Side-chain substitutions in a minibinder against a bacterial RidA protein

The target was a bacterial RidA family protein. Its binding site covered parts of its helices, the neighboring loops and the C-terminal tail.

Target sequence: MTEYLNPGNLSYPRFGMNPGVATKDYVFCGGMALDLETLVRKPEADTIANETKIALEEIQGILETAGCTLWDVVKTTCYLADDSYRKEFWTAYTEVFGEGPYPARTTLVVGIAGDCRVEIDAVALRPKRQG

Starting 94-residue minibinder: GIKEAKFKSPELKAKARKILEEFLKKHGVSPEDFKKAVREAKNYAEALKRIRALFKAKGVDDIKVNKVLQRLYRLAQADGTAQNFAGILLDILN

The predicted pose of the binder on its target:
Amino acid sequence: MTEYLNPGNLSYPRFGMNPGVATKDYVFCGGMALDLETLVRKPEADTIANETKIALEEIQGILETAGCTLWDVVKTTCYLADDSYRKEFWTAYTEVFGEGPYPARTTLVVGIAGDCRVEIDAVALRPKRQG
Amino acid sequence: GIKEAKFKSPELKAKARKILEEFLKKHGVSPEDFKKAVREAKNYAEALKRIRALFKAKGVDDIKVNKVLQRLYRLAQADGTAQNFAGILLDILN
């Protein structure tokens, strides 16, 4: 059964997306520190560390509506606007995820739509019923 | 509402209780307020938000709260009950 996740009833659908989608086994979602009304980066995303935390907090909120946590994430794909952000990004990322095991992660340097410097995609494995 | 659940392993429950009780005591959050926050939540996401809010009122940031929740979650995973984590959080203190 497929569930379409939009916690807070944000304006994402007018852009042709949902913040997350849950299937039987997986939740697919992403996060970035974008203000959906102004389409610019949120002012609290002043540093790469804070931007990273905001992006992961969005993912956390989406996952929790599906009964998951960040600690169910098995894969992330991380997009950085500049390679110079990498160390600060990875430090904040690790702080948010806490202790391992960590997701499989790919980090790319690419152009990001708008003025965000960090965007993260995540796939979580839904907790299994233990028979 | 929050479905009740129980740890399968008394040993894992005891470990979880020690972790949670120490954190509650360290930051002045009563076990009763913790249980009330979870029990009264409409769903899983609200339960976690209410827990974070309890500690934020005591000056504890979400990162620190999430670290404790992670330790408890790992115990629930080892116990095979992570799919009912909100209910497990109630069980820890019973």

The binder met this surface mainly through helices 3 and 4 and a loop beyond them. Nobody measured binding here, and every structure and outcome came from a computational prediction. Each mutant was made from, and compared with, the best design so far, called the working design.

Y73K replaced the binder's Tyr73 in helix 4, which lay against target Thr69, Trp71 and Asp72 and hydrogen-bonded to Asp72. The mutant ranked far worse and could not be placed reliably on the target. Lysine could in principle pair with aspartate, but a flexible charged chain was apparently no substitute for the ring and hydroxyl.

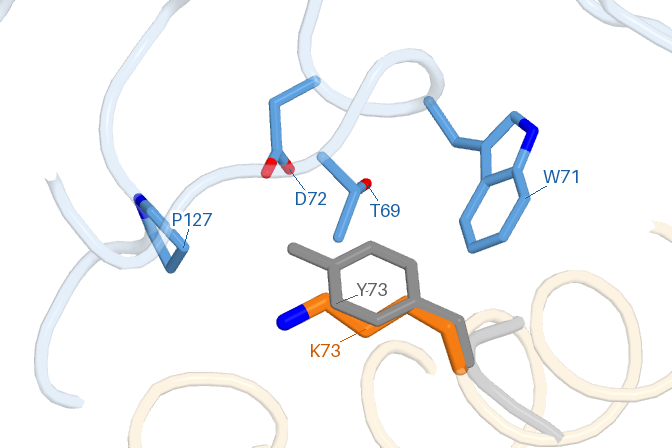
Y73K overlaid on the earlier pose, with the old side chain gray, the new one orange, and target Thr69, Trp71 and Asp72 blue. The close-ups each come from a single predicted structure, whose polar contacts are dashed; the text follows the consensus of the predictions, so the two can differ.

Q70M changed the binder's Gln70, also in helix 4, which touched target Trp71 and Glu99 and hydrogen-bonded to the backbone of Phe97 and Glu99. The calculation strongly disfavored it, leaving the binding mode uncertain. Methionine cannot donate those hydrogen bonds, which probably mattered.

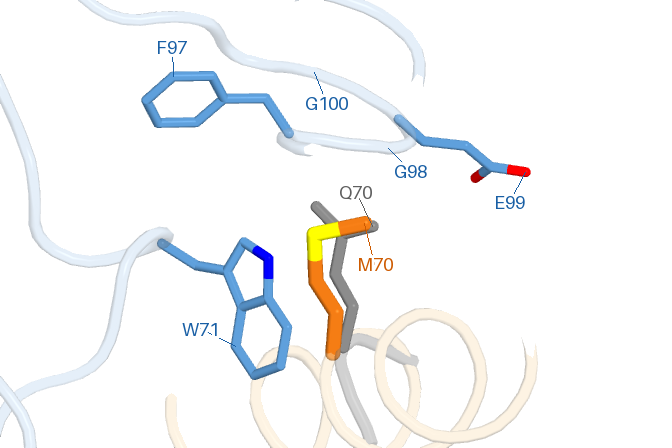
Q70M superimposed on the earlier pose, near target Trp71, Phe97 and Glu99.

Q83Y altered the binder's loop residue Gln83, which rested on target Arg129. The predicted effect was large and positive. Tyrosine spread across target Pro127, Lys128 and Arg129 and hydrogen-bonded to Arg129, likely holding the tail more securely. This mutant became the working design.

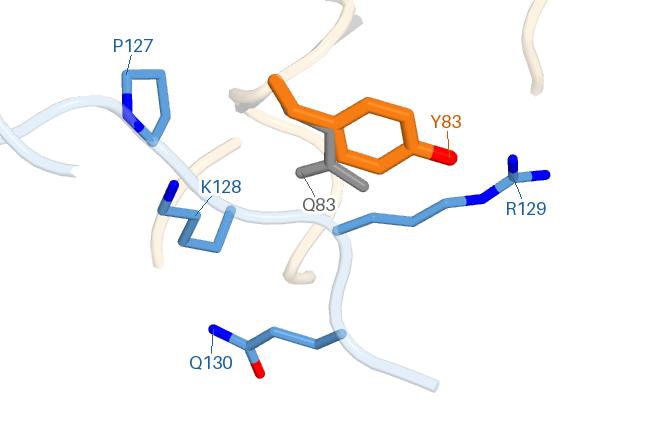
Q83Y beside target Pro127, Lys128 and Arg129.

R52N replaced Arg52 in binder helix 3, the salt-bridge partner of target Glu64. It ranked far worse, and no dependable complex emerged. Short, neutral asparagine presumably lacked both the reach and the charge for that pairing.

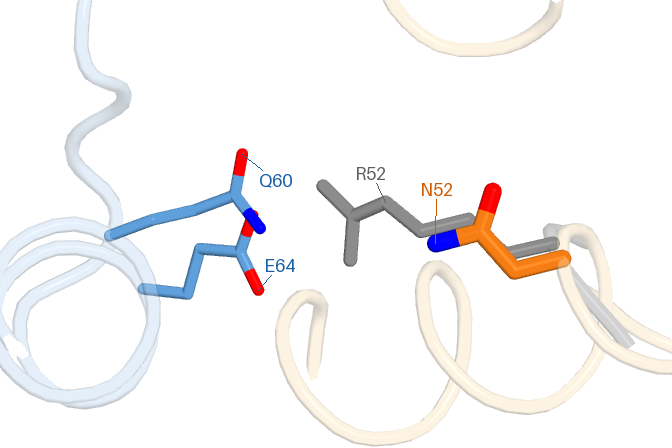
R52N overlaid on the earlier pose, with target Gln60 and Glu64.

Y73I returned to the binder tyrosine that covered target Thr69 and Trp71 and bonded to Asp72. The predicted effect was strongly negative, with the binder's placement unresolved. Isoleucine is branched and has no hydroxyl, so hydrophobic bulk alone seemed insufficient.

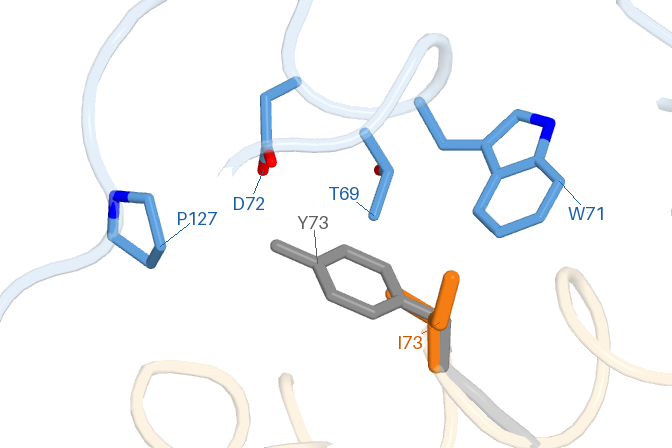
Y73I superimposed on the earlier pose, near target Thr69, Trp71 and Asp72.

L48M changed Leu48 in binder helix 3, which leaned on target Glu64. The calculation favored it. Methionine kept that contact, while binder Arg52 gained a hydrogen bond to target Gln60. The unbranched chain may have given the arginine, one turn away, room to settle. Met48 joined Tyr83 in the working design.

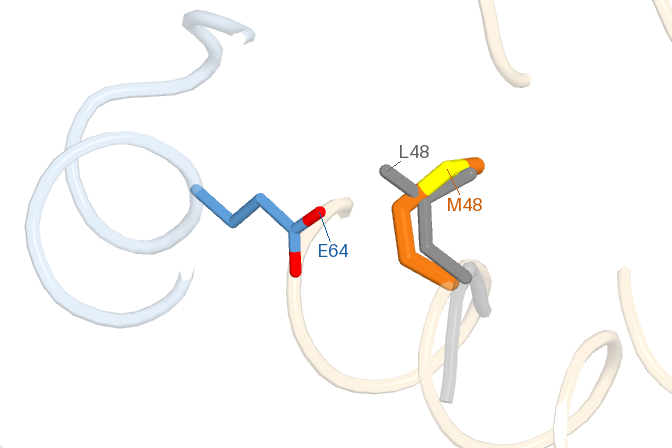
L48M next to target Glu64.

I63Q replaced Ile63 in binder helix 4, which now sat against target Lys53. This mutant ranked worse. Glutamine only grazed target Glu95 and Val96, and binder Arg52 lost its bond to target Gln60. A polar amide probably suited the hydrocarbon part of the lysine less well.

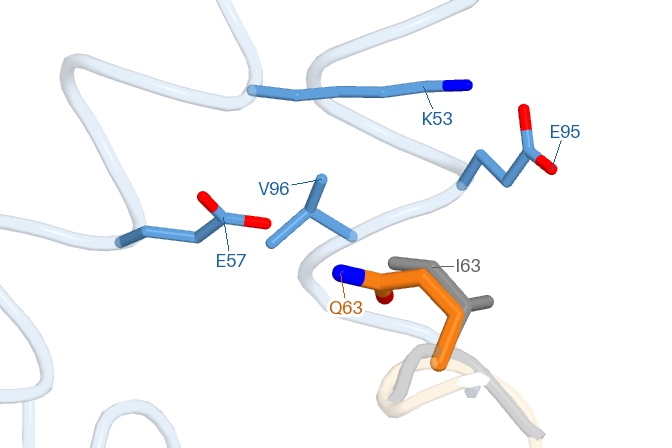
I63Q among target Lys53, Glu95 and Val96.

I63T exchanged the same isoleucine, against target Lys53, for threonine. The predicted effect was negative. Threonine found no lasting partner, and binder Arg52 again let go of target Gln60. Both results suggested a preference for a sizable nonpolar side chain.

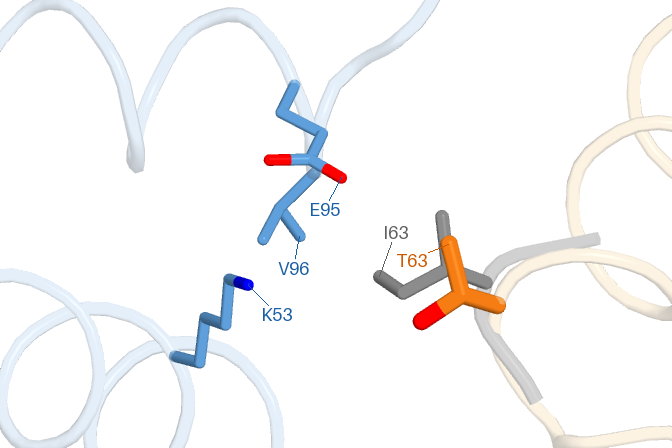
I63T with target Lys53, Glu95 and Val96.

Y83Q restored glutamine in the binder loop, where Tyr83 spanned target Pro127 through Arg129. The reversion was disfavored. Glutamine touched Pro127 and Arg129 but lacked the Lys128 contact and the hydrogen bond to Arg129, supporting the idea that these interactions helped.

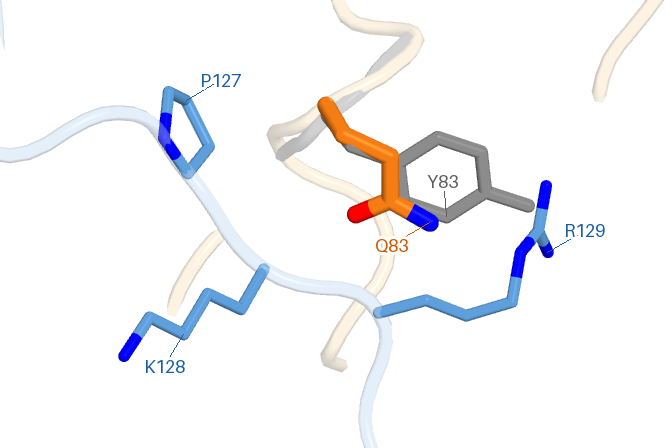
Y83Q alongside target Pro127, Lys128 and Arg129.

Q70L replaced the binder glutamine that touched target Trp71 and bonded to the Phe97 and Glu99 backbone. It ranked far worse. Leucine lay against Trp71 and Glu99 without those bonds, and the link from binder Arg52 to target Gln60 disappeared. As with methionine, a nonpolar chain apparently could not stand in for the amide.

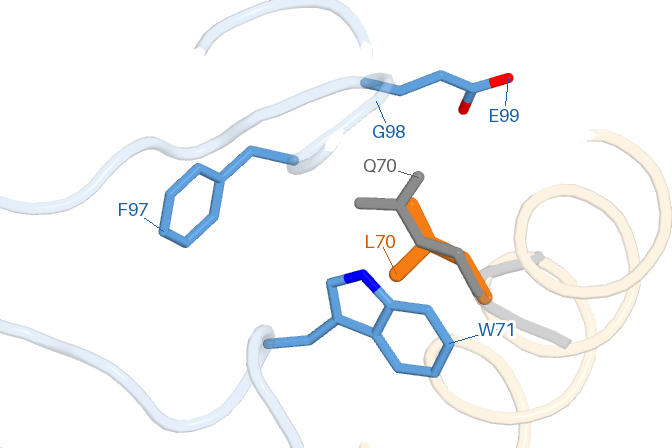
Q70L near target Trp71, Phe97 and Glu99.

Y73H put histidine where binder Tyr73 met target Thr69, Trp71 and Asp72. The calculation disfavored it. Histidine retained only Trp71, and binder Arg52 lost its bond to target Gln60. A smaller ring seemed able to preserve some packing but not to reach Asp72.

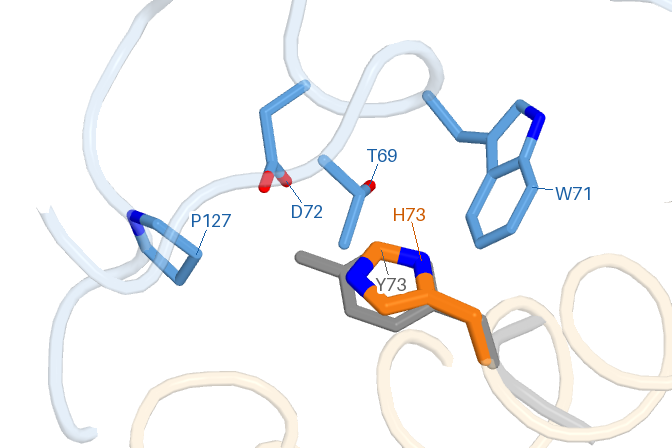
Y73H beside target Thr69, Trp71 and Asp72.

N66H changed Asn66 in binder helix 4, which hydrogen-bonded to target Gln60. The ranking was essentially unchanged. Histidine kept that bond, touched target Trp71 and bonded to the Val96 backbone, while binder Arg52 lost its own bond to Gln60. Gains and losses may have canceled, and Asn66 stayed.

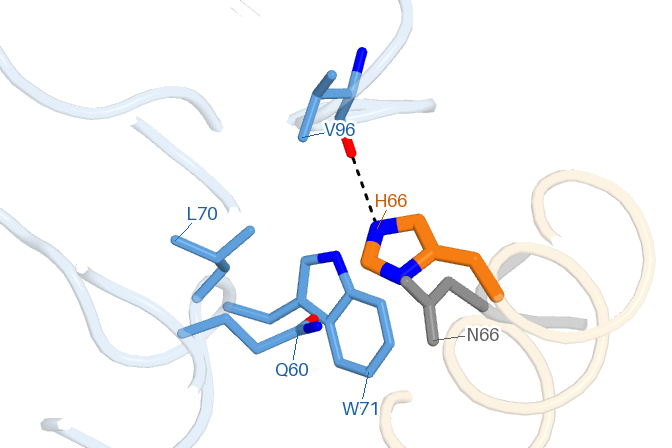
N66H with target Gln60, Trp71 and Val96.

R74L replaced Arg74 in binder helix 4, then resting on target Pro101. The predicted effect was negative. Leucine merely brushed target Gly100 and Pro101, perhaps being too short for that loop. Binder Gln70 gained a hydrogen bond to the Gly100 backbone, but binder Arg52 lost its bond to target Gln60.

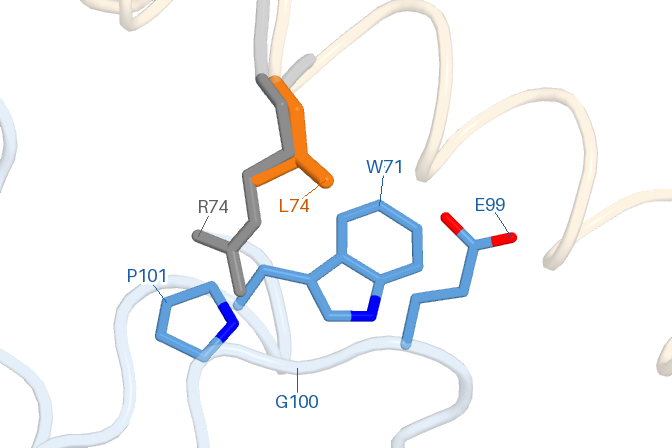
R74L near target Trp71, Gly100 and Pro101.

Y83D put an acid in place of the binder tyrosine lying along target Pro127, Lys128 and Arg129. The predicted effect was about neutral, so tyrosine stayed. Aspartate touched the same residues and formed a salt bridge with Arg129. Binder Gly80 gained a backbone hydrogen bond with target Gln130, while binder Arg52 lost its bond to target Gln60. Covering this stretch and bonding to Arg129 probably mattered more than having a ring.

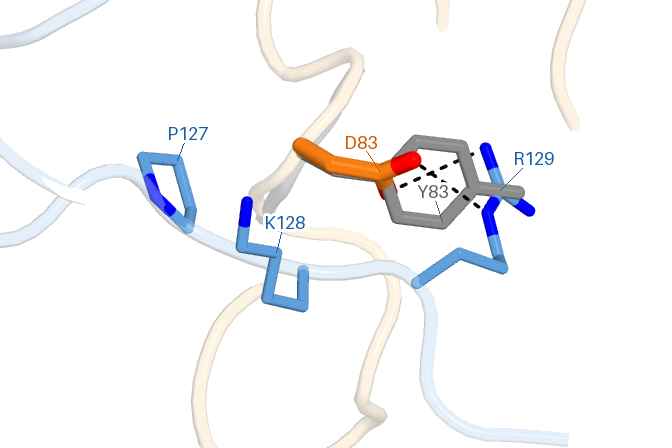
Y83D beside target Pro127, Lys128 and Arg129.

Y44L changed Tyr44 in binder helix 3, which contacted target Glu64, Gly67 and Thr69. The calculation strongly favored it. Leucine touched only Gly67, but binder Ala45 gained a backbone-to-backbone hydrogen bond with target Glu64. The smaller side chain may have let the main chains approach more closely. Leu44 was carried forward.

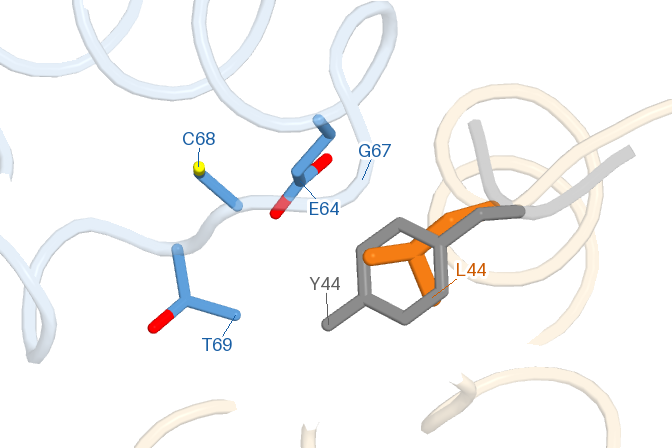
Y44L with target Glu64, Gly67 and Thr69.

G80N added a side chain at the binder's loop residue Gly80, which only skimmed target Lys128 and Gln130. It ranked about the same and was not kept. Asparagine lay against Gln130 and hydrogen-bonded to its backbone, but binder Lys8 lost its bond to that backbone, suggesting an even trade.

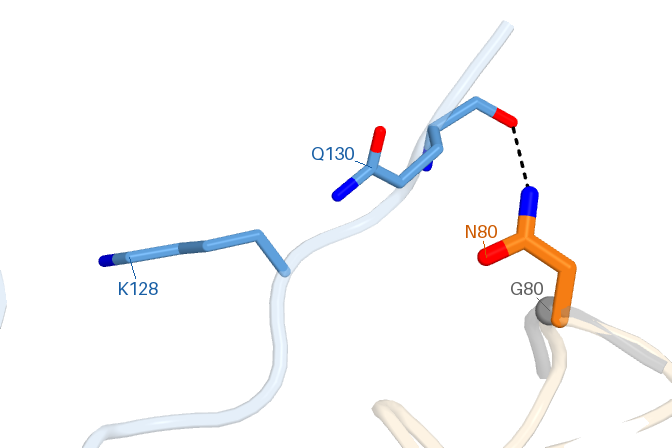
G80N near target Lys128 and Gln130.

L44I swapped binder Leu44, against target Gly67, for its isomer. The mutant ranked far worse. Isoleucine still touched Gly67, but the backbone bond between binder Ala45 and target Glu64 was gone. Branching next to the main chain may have obstructed a close approach, much as tyrosine's bulk seemed to.

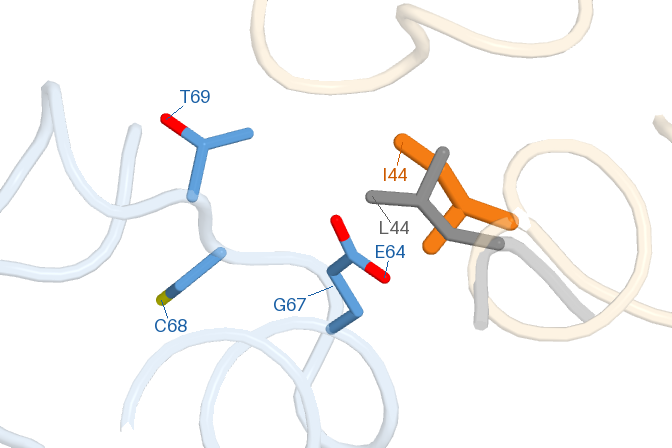
L44I beside target Glu64, Gly67 and Thr69.

The best design overall was Y44L/L48M/Q83Y, which ranked far better than the start and had a confidently predicted interface.

Final sequence: GIKEAKFKSPELKAKARKILEEFLKKHGVSPEDFKKAVREAKNLAEAMKRIRALFKAKGVDDIKVNKVLQRLYRLAQADGTAYNFAGILLDILN

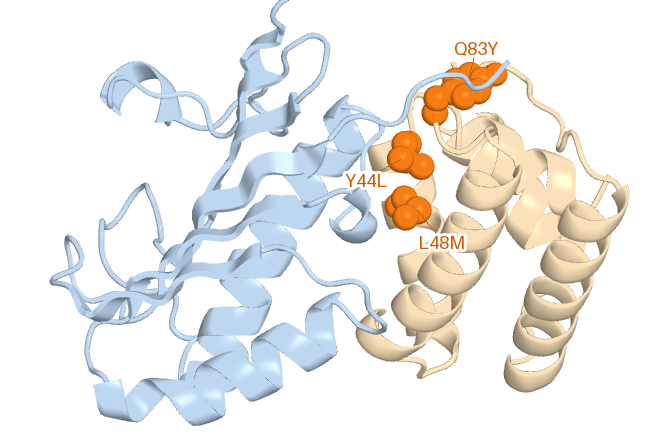
The final complex, with the target pale blue, the binder pale orange and the substituted side chains as orange spheres.

Against this target, the predictions favored a binder anchored by specific polar contacts: tyrosine at 73 covering target Trp71 and bonding to Asp72, glutamine at 70 bonding to the target's Phe97 and Glu99 backbone, and arginine at 52 pairing with target Glu64. In helix 3 they preferred methionine at 48 and leucine at 44, the latter apparently allowing a backbone bond across the interface. Helix 4 did best with nonpolar isoleucine at 63 and long arginine at 74. Binder position 83 suited tyrosine or aspartate, either of which engaged target Arg129, while 66 tolerated histidine and 80 asparagine.

The calculation argued against nonpolar replacements at binder position 70, losing the tyrosine at 73, shortening either arginine, polar residues at 63, glutamine at 83, and tyrosine or isoleucine at 44. Extra contacts alone did not reliably improve predicted binding, and a substitution's effect on its neighbors often seemed to matter as much as what it touched.